Interviewer: The target is 4a-hydroxytetrahydrobiopterin dehydratase from Alphaproteobacteria, possibly just one domain: MDPICEACLETADPADQKDIDAFTASSKEWMLVVEDNTPKLTKVYKFANFEEAQDYTNKVSRLAEDVGHHPVIVLQWGSVQVTWWSHKIKNIHPLDLILAERCDLAYAETKQIQV

The starting design is a 94-residue minibinder: MSAEEMIISSVRSMIEELERFIEENRDAPYYEEFKRALELLRKVLRLLERGEGRIVAMKRNARKNSVVLKYKGSDGYIKVEVDYENKKGRVEER

Modelled complex:
Amino acid sequence: MDPICEACLETADPADQKDIDAFTASSKEWMLVVEDNTPKLTKVYKFANFEEAQDYTNKVSRLAEDVGHHPVIVLQWGSVQVTWWSHKIKNIHPLDLILAERCDLAYAETKQIQV
Amino acid sequence: MSAEEMIISSVRSMIEELERFIEENRDAPYYEEFKRALELLRKVLRLLERGEGRIVAMKRNARKNSVVLKYKGSDGYIKVEVDYENKKGRVEER
Repeated sequence: MDPICEACLETADPADQKDIDAFTASSKEWMLVVEDNTPKLTKVYKFANFEEAQDYTNKVSRLAEDVGHHPVIVLQWGSVQVTWWSHKIKNIHPLDLILAERCDLAYAETKQIQV
Repeated sequence: MSAEEMIISSVRSMIEELERFIEENRDAPYYEEFKRALELLRKVLRLLERGEGRIVAMKRNARKNSVVLKYKGSDGYIKVEVDYENKKGRVEER
């Protein structure tokens, strides 16, 4: 596990808009949003019930712990919203893009287990 | 790129997308409301480039093909919603 999270450093360089544009163009369910002048990446995942959504939430939580960088997760019956940004720089870091992709992989794993 | 630069770049991208859509749909009955939305987005861009106001909320939903932007200045508020799929443009300016 990487002991130093680059996105957690105050001096971390934000992601380029070009890279964010490329990511959201290829991963269209991820949305670039701005909340209180802070850019963030967010996606809502849908599930058959609360238990399946809870299982996914646990996978995202483990992913975040392994990297040392954490999203906001909103767990509801049948849905999980995951939002990535880097708190220290109040912006999107390249690591946020990588973790957003890993969240998509974790979703595929959850759906395969439930099938 | 700073958060302000990223936000400005995103607004520019929204404008370019809307410009293309309007040009491709000049004969459509919804043309005028989309032109009004474009005018307000351009105004927001100019204000942001001068360091005035802030984006309270901005969302570009590629799956639903829609854009929402809310801007707050010292003495004003602008909201722009563009729904390309349903061909609707809604604006508020205070």

Where is the site?

Designer: It spans the target's helix around Q17 to T24, strand residues M31 to V34 and P39, and nearby loops. All structures and outcomes here are computed, not measured. The starting design is our first reference, and its position on the target is uncertain.

Interviewer: What does I55N do, in the binder's first strand?

Designer: I55 has no reliable contacts to lose, and the predicted effect is negative. The binder remains unplaced, so contacts cannot say why.

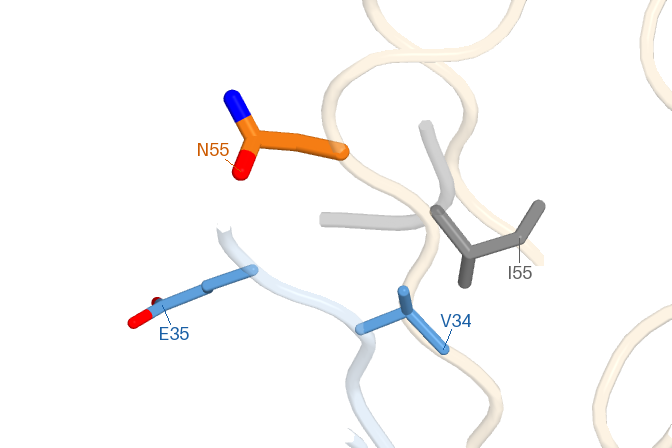
I55N near target V34 and E35, with the old binder overlaid on the new pose; old side chains are gray, new ones orange and target residues blue. Only one of the repeated predictions is pictured each time, with dashes for its possible hydrogen bonds; the description keeps to bonds found in a majority of the models.

Interviewer: And A3R, in the first helix?

Designer: A3 has no established partner either. The design is inferior by the score and still finds no dependable pose.

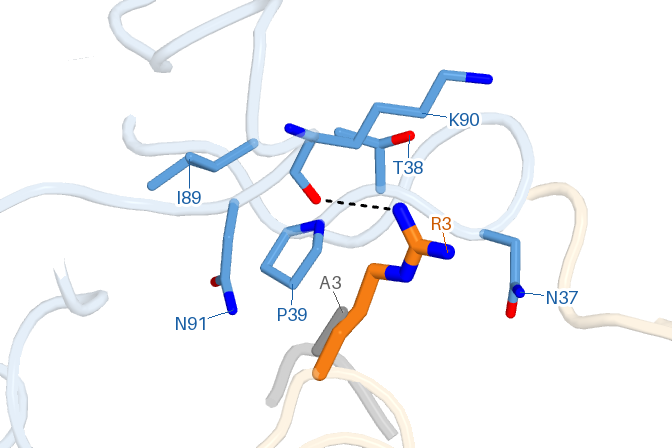
A3R near target P39, K90 and N91.

Interviewer: What about M1F at the N-terminus with M58A in the first strand?

Designer: Neither methionine has defined contacts. Together the substitutions are predicted to weaken binding. Placement stays uncertain, and their effects cannot be separated.

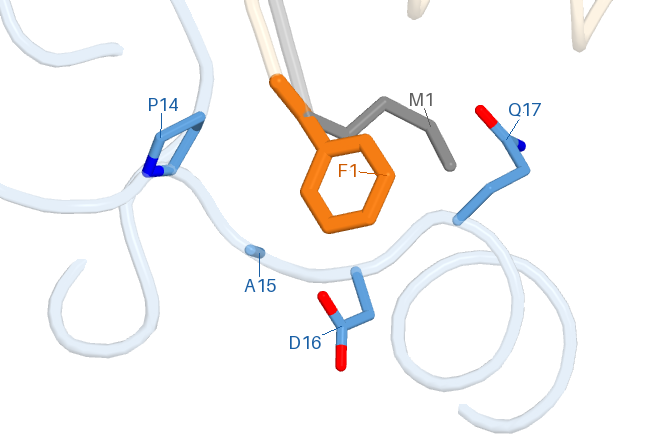
M1F near target P14 to Q17.

Interviewer: How does M6V fare, in the first helix?

Designer: M6 likewise has no known partner. The substitution is predicted to be highly advantageous, and this design becomes the reference. The binder now docks, with V6 against target L32 and P39. Compact valine probably fits that hydrophobic patch better than long methionine.

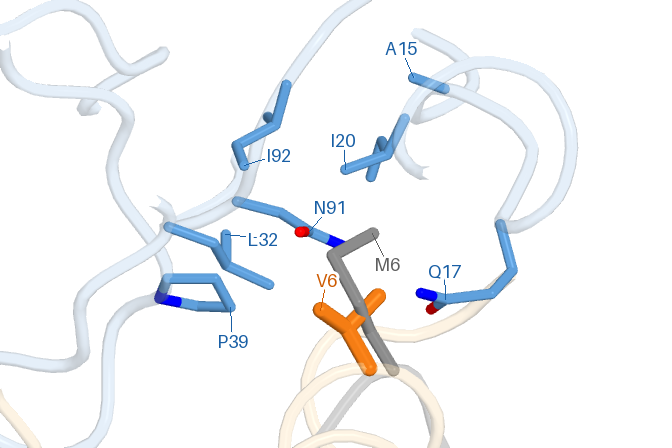
M6V with target residues including L32 and P39.

Interviewer: What about R60Y, in the first strand?

Designer: R60 only grazes target M31. The predicted effect is strongly negative. Y60 makes a backbone hydrogen bond with target L32, and binder S9 leans on Q17, so added contacts need not mean improvement. Losing the positive charge may matter.

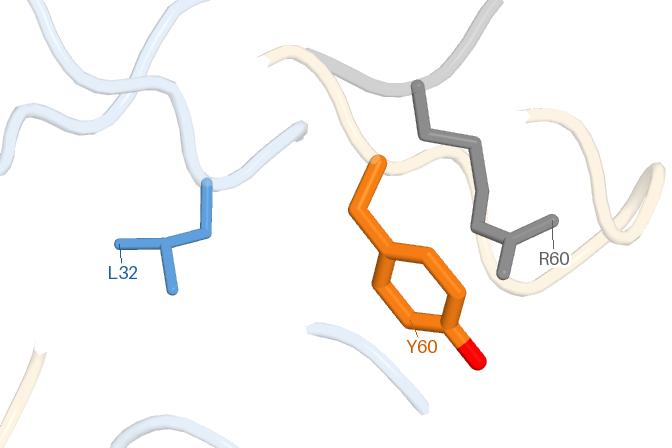
R60Y beside target L32, with the old binder overlaid on the new pose.

Interviewer: And S9A, in the first helix?

Designer: S9 lightly brushes target Q17. The substitution is predicted to be very damaging. A9 keeps no regular contact, and binder K59 trades its packing and salt bridge with E35 for contact with M31. That lost charge pair may contribute.

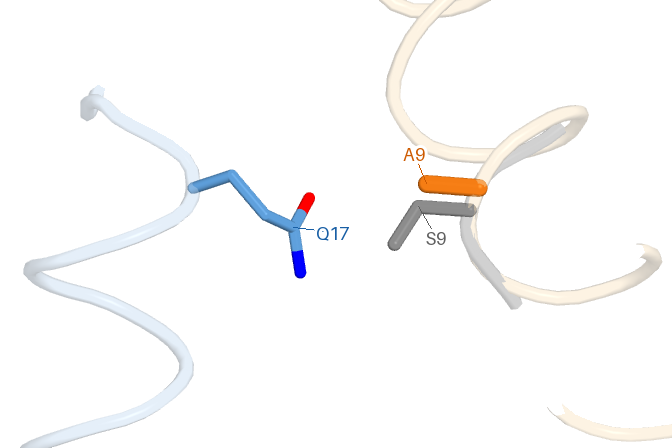
S9A beside target Q17.

Interviewer: What happens with K70P, in the second strand?

Designer: K70 has no consistent target contact, yet this design is far inferior by the score. P70 has none either. Binder S9, M58 and K59 gain contacts, but A3 leaves target N91, and I7 leaves N37 and P39. Proline lacks a backbone hydrogen-bond donor and may distort the sheet.

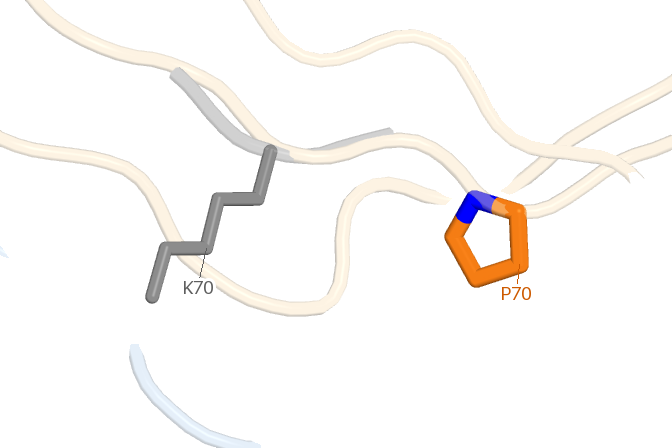
K70P, with the old binder overlaid on the new pose and no target residue close enough to draw.

Interviewer: Suppose K70R is combined with R54F?

Designer: K70 is off the interface, while R54, in the first strand, lies against target D36 and N37 and forms a salt bridge with D36. The pair is predicted to weaken binding greatly. The pose becomes unreliable, though this design alone cannot say which substitution is responsible.

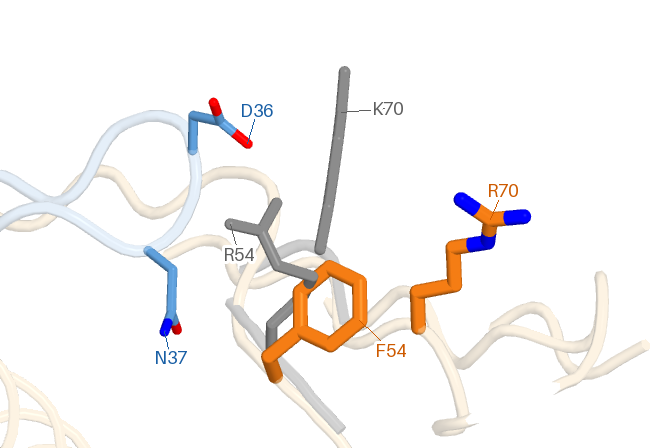
The R54F and K70R variant overlaid on the earlier pose, near target D36 and N37.

Interviewer: And R54F alone?

Designer: It replaces that same partner of D36 and N37, and the predicted effect is again strongly negative. R54F is thus enough to unsettle the pose, plausibly because a bulky, uncharged ring suits this acidic, polar spot poorly.

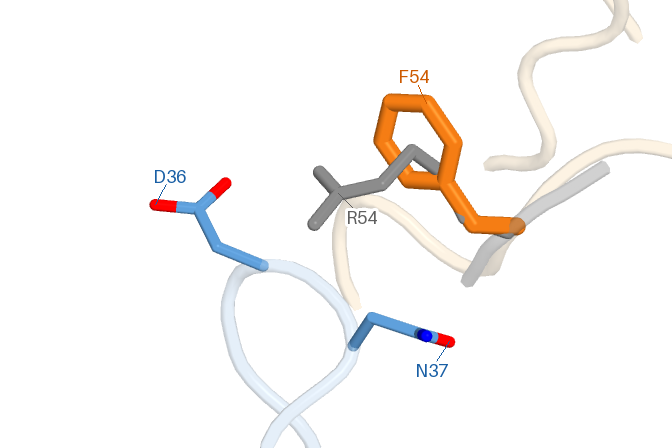
R54F near target D36 and N37.

Interviewer: What does R60K do?

Designer: R60 has just that light touch on target M31. The substitution is predicted to be tolerated, with little change, so the reference stays. K60 touches M31 similarly. Set beside tyrosine, this suggests a preference for a flexible, positive side chain.

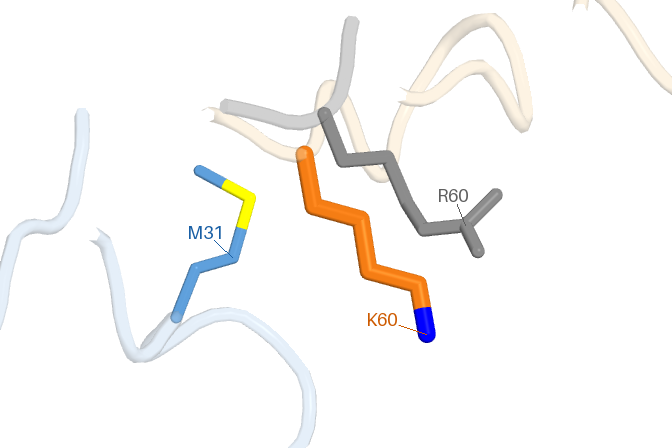
R60K beside target M31.

Interviewer: And R54S?

Designer: Again the arginine contacting D36 and N37 is replaced. The design is inferior by the score. S54 keeps N37 but loses D36, and binder K59 loses E35. Serine probably fits more easily than phenylalanine, but neither supplies the charge.

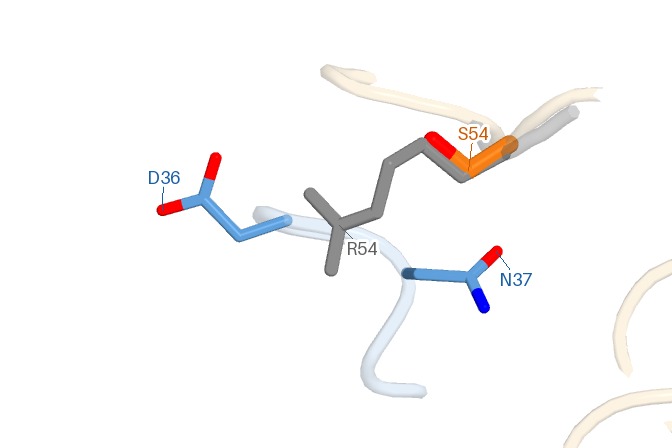
R54S near target D36 and N37.

Interviewer: What about E5W, in the first helix?

Designer: E5 barely reaches target Q17. The substitution is predicted to be damaging. Tryptophan makes no more contact despite its size, and the interface offers no clear explanation.

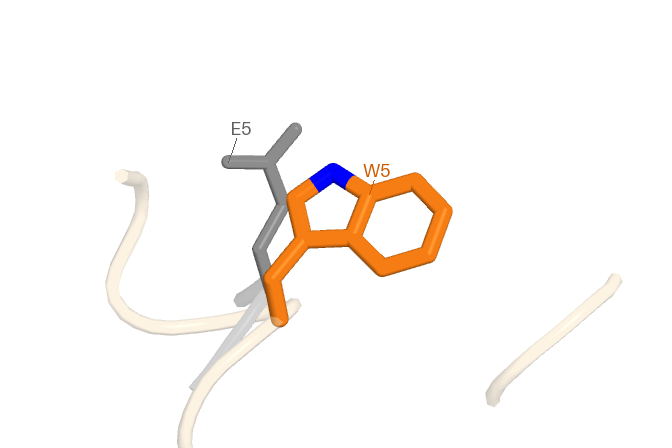
E5W, with no target residue close enough to draw.

Interviewer: And A3L, in the same helix?

Designer: A3 now nestles against target P39 and N91. The predicted effect is sharply negative, and the binder can no longer be placed reliably. With arginine also unfavorable earlier, there may be room only for a small side chain.

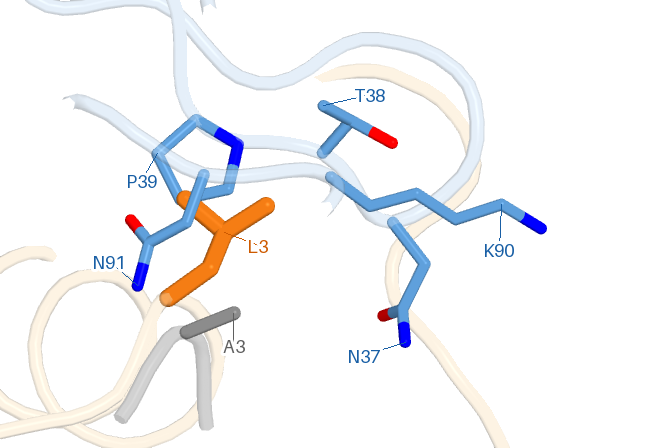
The A3L variant overlaid on the earlier pose, near target P39 and N91.

Interviewer: What about S10T in that helix, with K64Y in the second strand?

Designer: S10 skims target L32, and K64 has no lasting contact. The pair is predicted to strengthen binding and enters the reference. T10 hydrogen-bonds to Q17 and rests on L32, which suits its hydroxyl and methyl groups, while Y64 grazes M31. The pose shifts: binder S9 meets Q17, K59 meets M31, and R60 bonds to L32 backbone to backbone. Meanwhile A3 loses N91, I7 loses P39, and R54 loses its D36 salt bridge. Neither substitution can be credited alone.

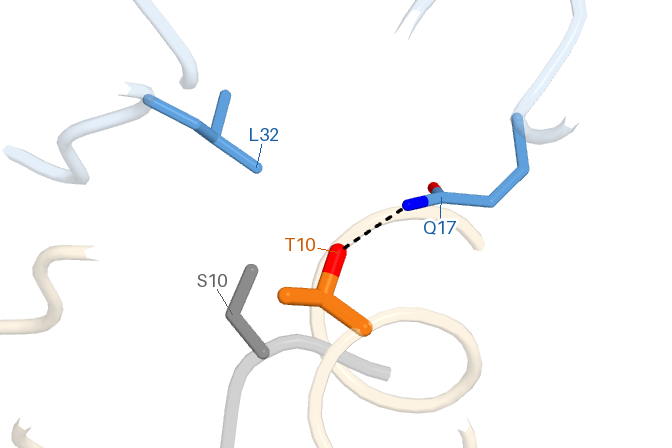
S10T with target Q17 and L32.

Interviewer: What does S9A do in this reference?

Designer: S9 now sits against target Q17. Here the substitution is predicted to be advantageous, and it is carried forward. A9 keeps that contact, and binder M1 gains one with D16. The shifted pose probably explains the reversal, letting helix-friendly alanine reach Q17 where earlier it could not.

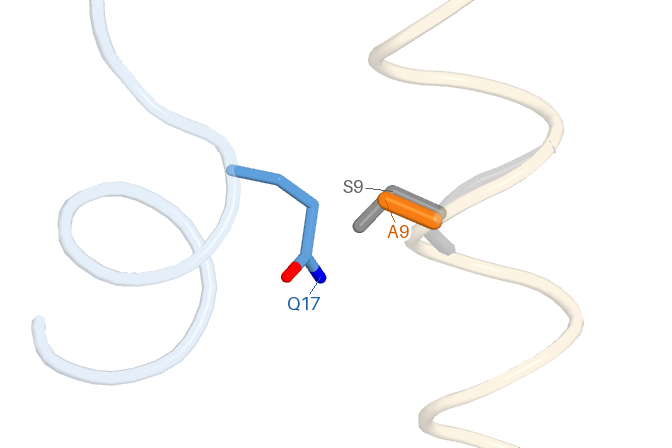
S9A beside target Q17.

Interviewer: And M1L with R63H, both in loops?

Designer: M1 contacts target D16 and Q17, with a backbone hydrogen bond to N91, and R63 forms a salt bridge with E29. This design is much inferior by the score. L1 keeps Q17 and N91 but loses D16, while H63 lies against K28 instead of pairing with E29. Binder R60 also loses a salt bridge it has acquired with D21. The missing charge pairs are plausible causes, but neither substitution is isolated.

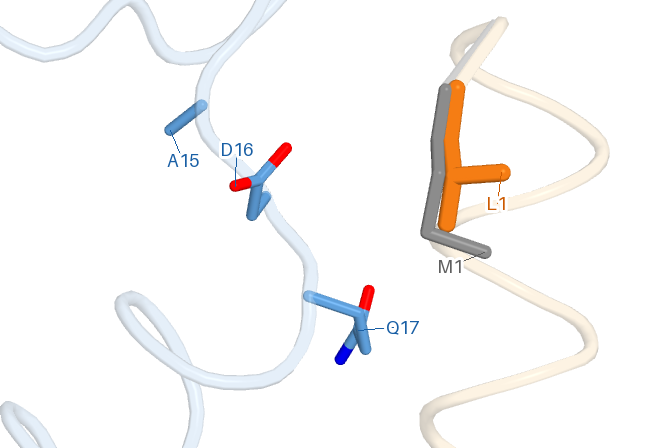
M1L near target A15, D16 and Q17.

Interviewer: What about S13K in the first helix with V56N in the first strand?

Designer: S13 hydrogen-bonds to target D21, and V56 glances off V34. Together they are predicted to weaken binding. K13 hardly reaches D21 despite its opposite charge, and N56 stays marginal. Binder V6 gains I20 and K59 gains V33, but the T10 hydrogen bond to Q17 and the R60 salt bridge to D21 disappear. Lysine may crowd this polar network, though V56N could contribute.

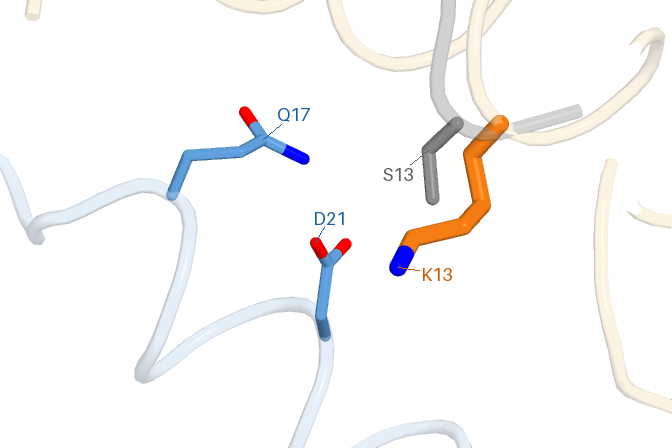
S13K with target Q17 and D21.

Interviewer: And N61G, in the first strand?

Designer: N61 hydrogen-bonds to the backbone of target K28 and lies against M31. The substitution is predicted to be severely damaging. G61 only brushes W30 and M31, and binder R63 comes close to the like-charged K28. M1 loses D16, and both S13 and R60 lose their bonds to D21. Glycine probably removes an anchor and loosens the strand.

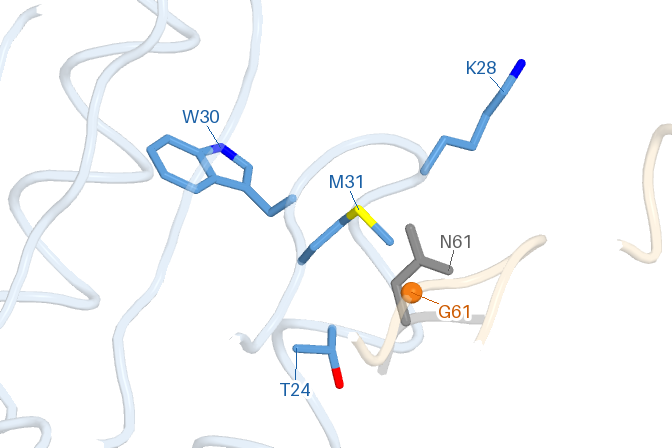
N61G near target K28, W30 and M31.

Interviewer: Which design is best overall?

Designer: The one carrying M6V, S9A, S10T and K64Y. It is far superior to the start by the score, with a confidently predicted interface: MSAEEVIIATVRSMIEELERFIEENRDAPYYEEFKRALELLRKVLRLLERGEGRIVAMKRNARYNSVVLKYKGSDGYIKVEVDYENKKGRVEER

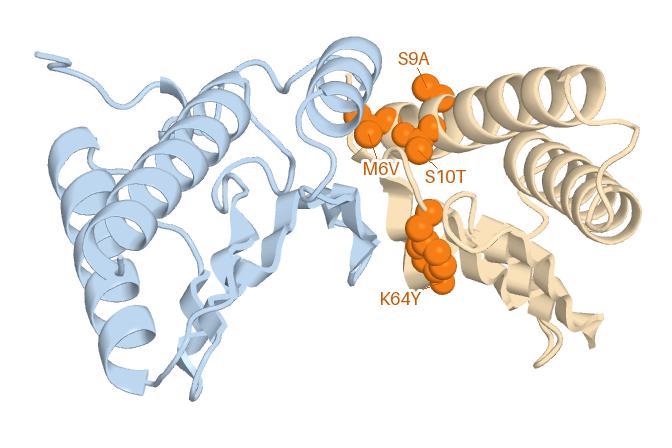
The final complex, with the target pale blue, the binder pale orange and side chains that differ from the start as orange spheres.

Interviewer: So what does this target want from a binder?

Designer: The predictions favor a helix with compact side chains beside a strand that pairs with the target's own. On the binder's helix, small A3 and V6 meet target P39, I7 covers V34, A9 and T10 engage Q17, and S13 hydrogen-bonds to D21. Alanine at 9 is favored only in the shifted pose. Just before the helix, M1 reaches D16, Q17 and N91.

Along the strand, binder M58 and R60 make backbone bonds with target V34 and L32, K59 covers M31, and N61 holds the K28 backbone. Positive side chains suit the acidic residues, with R60 facing D21 and R63 facing E29. In the earlier pose, lysine serves at 60, and arginine at 54 pairs with D36.

The predictions disfavor bulk at 3, methionine at 6, aromatic rings at 5, 54 and 60, glycine at 61 and proline at 70.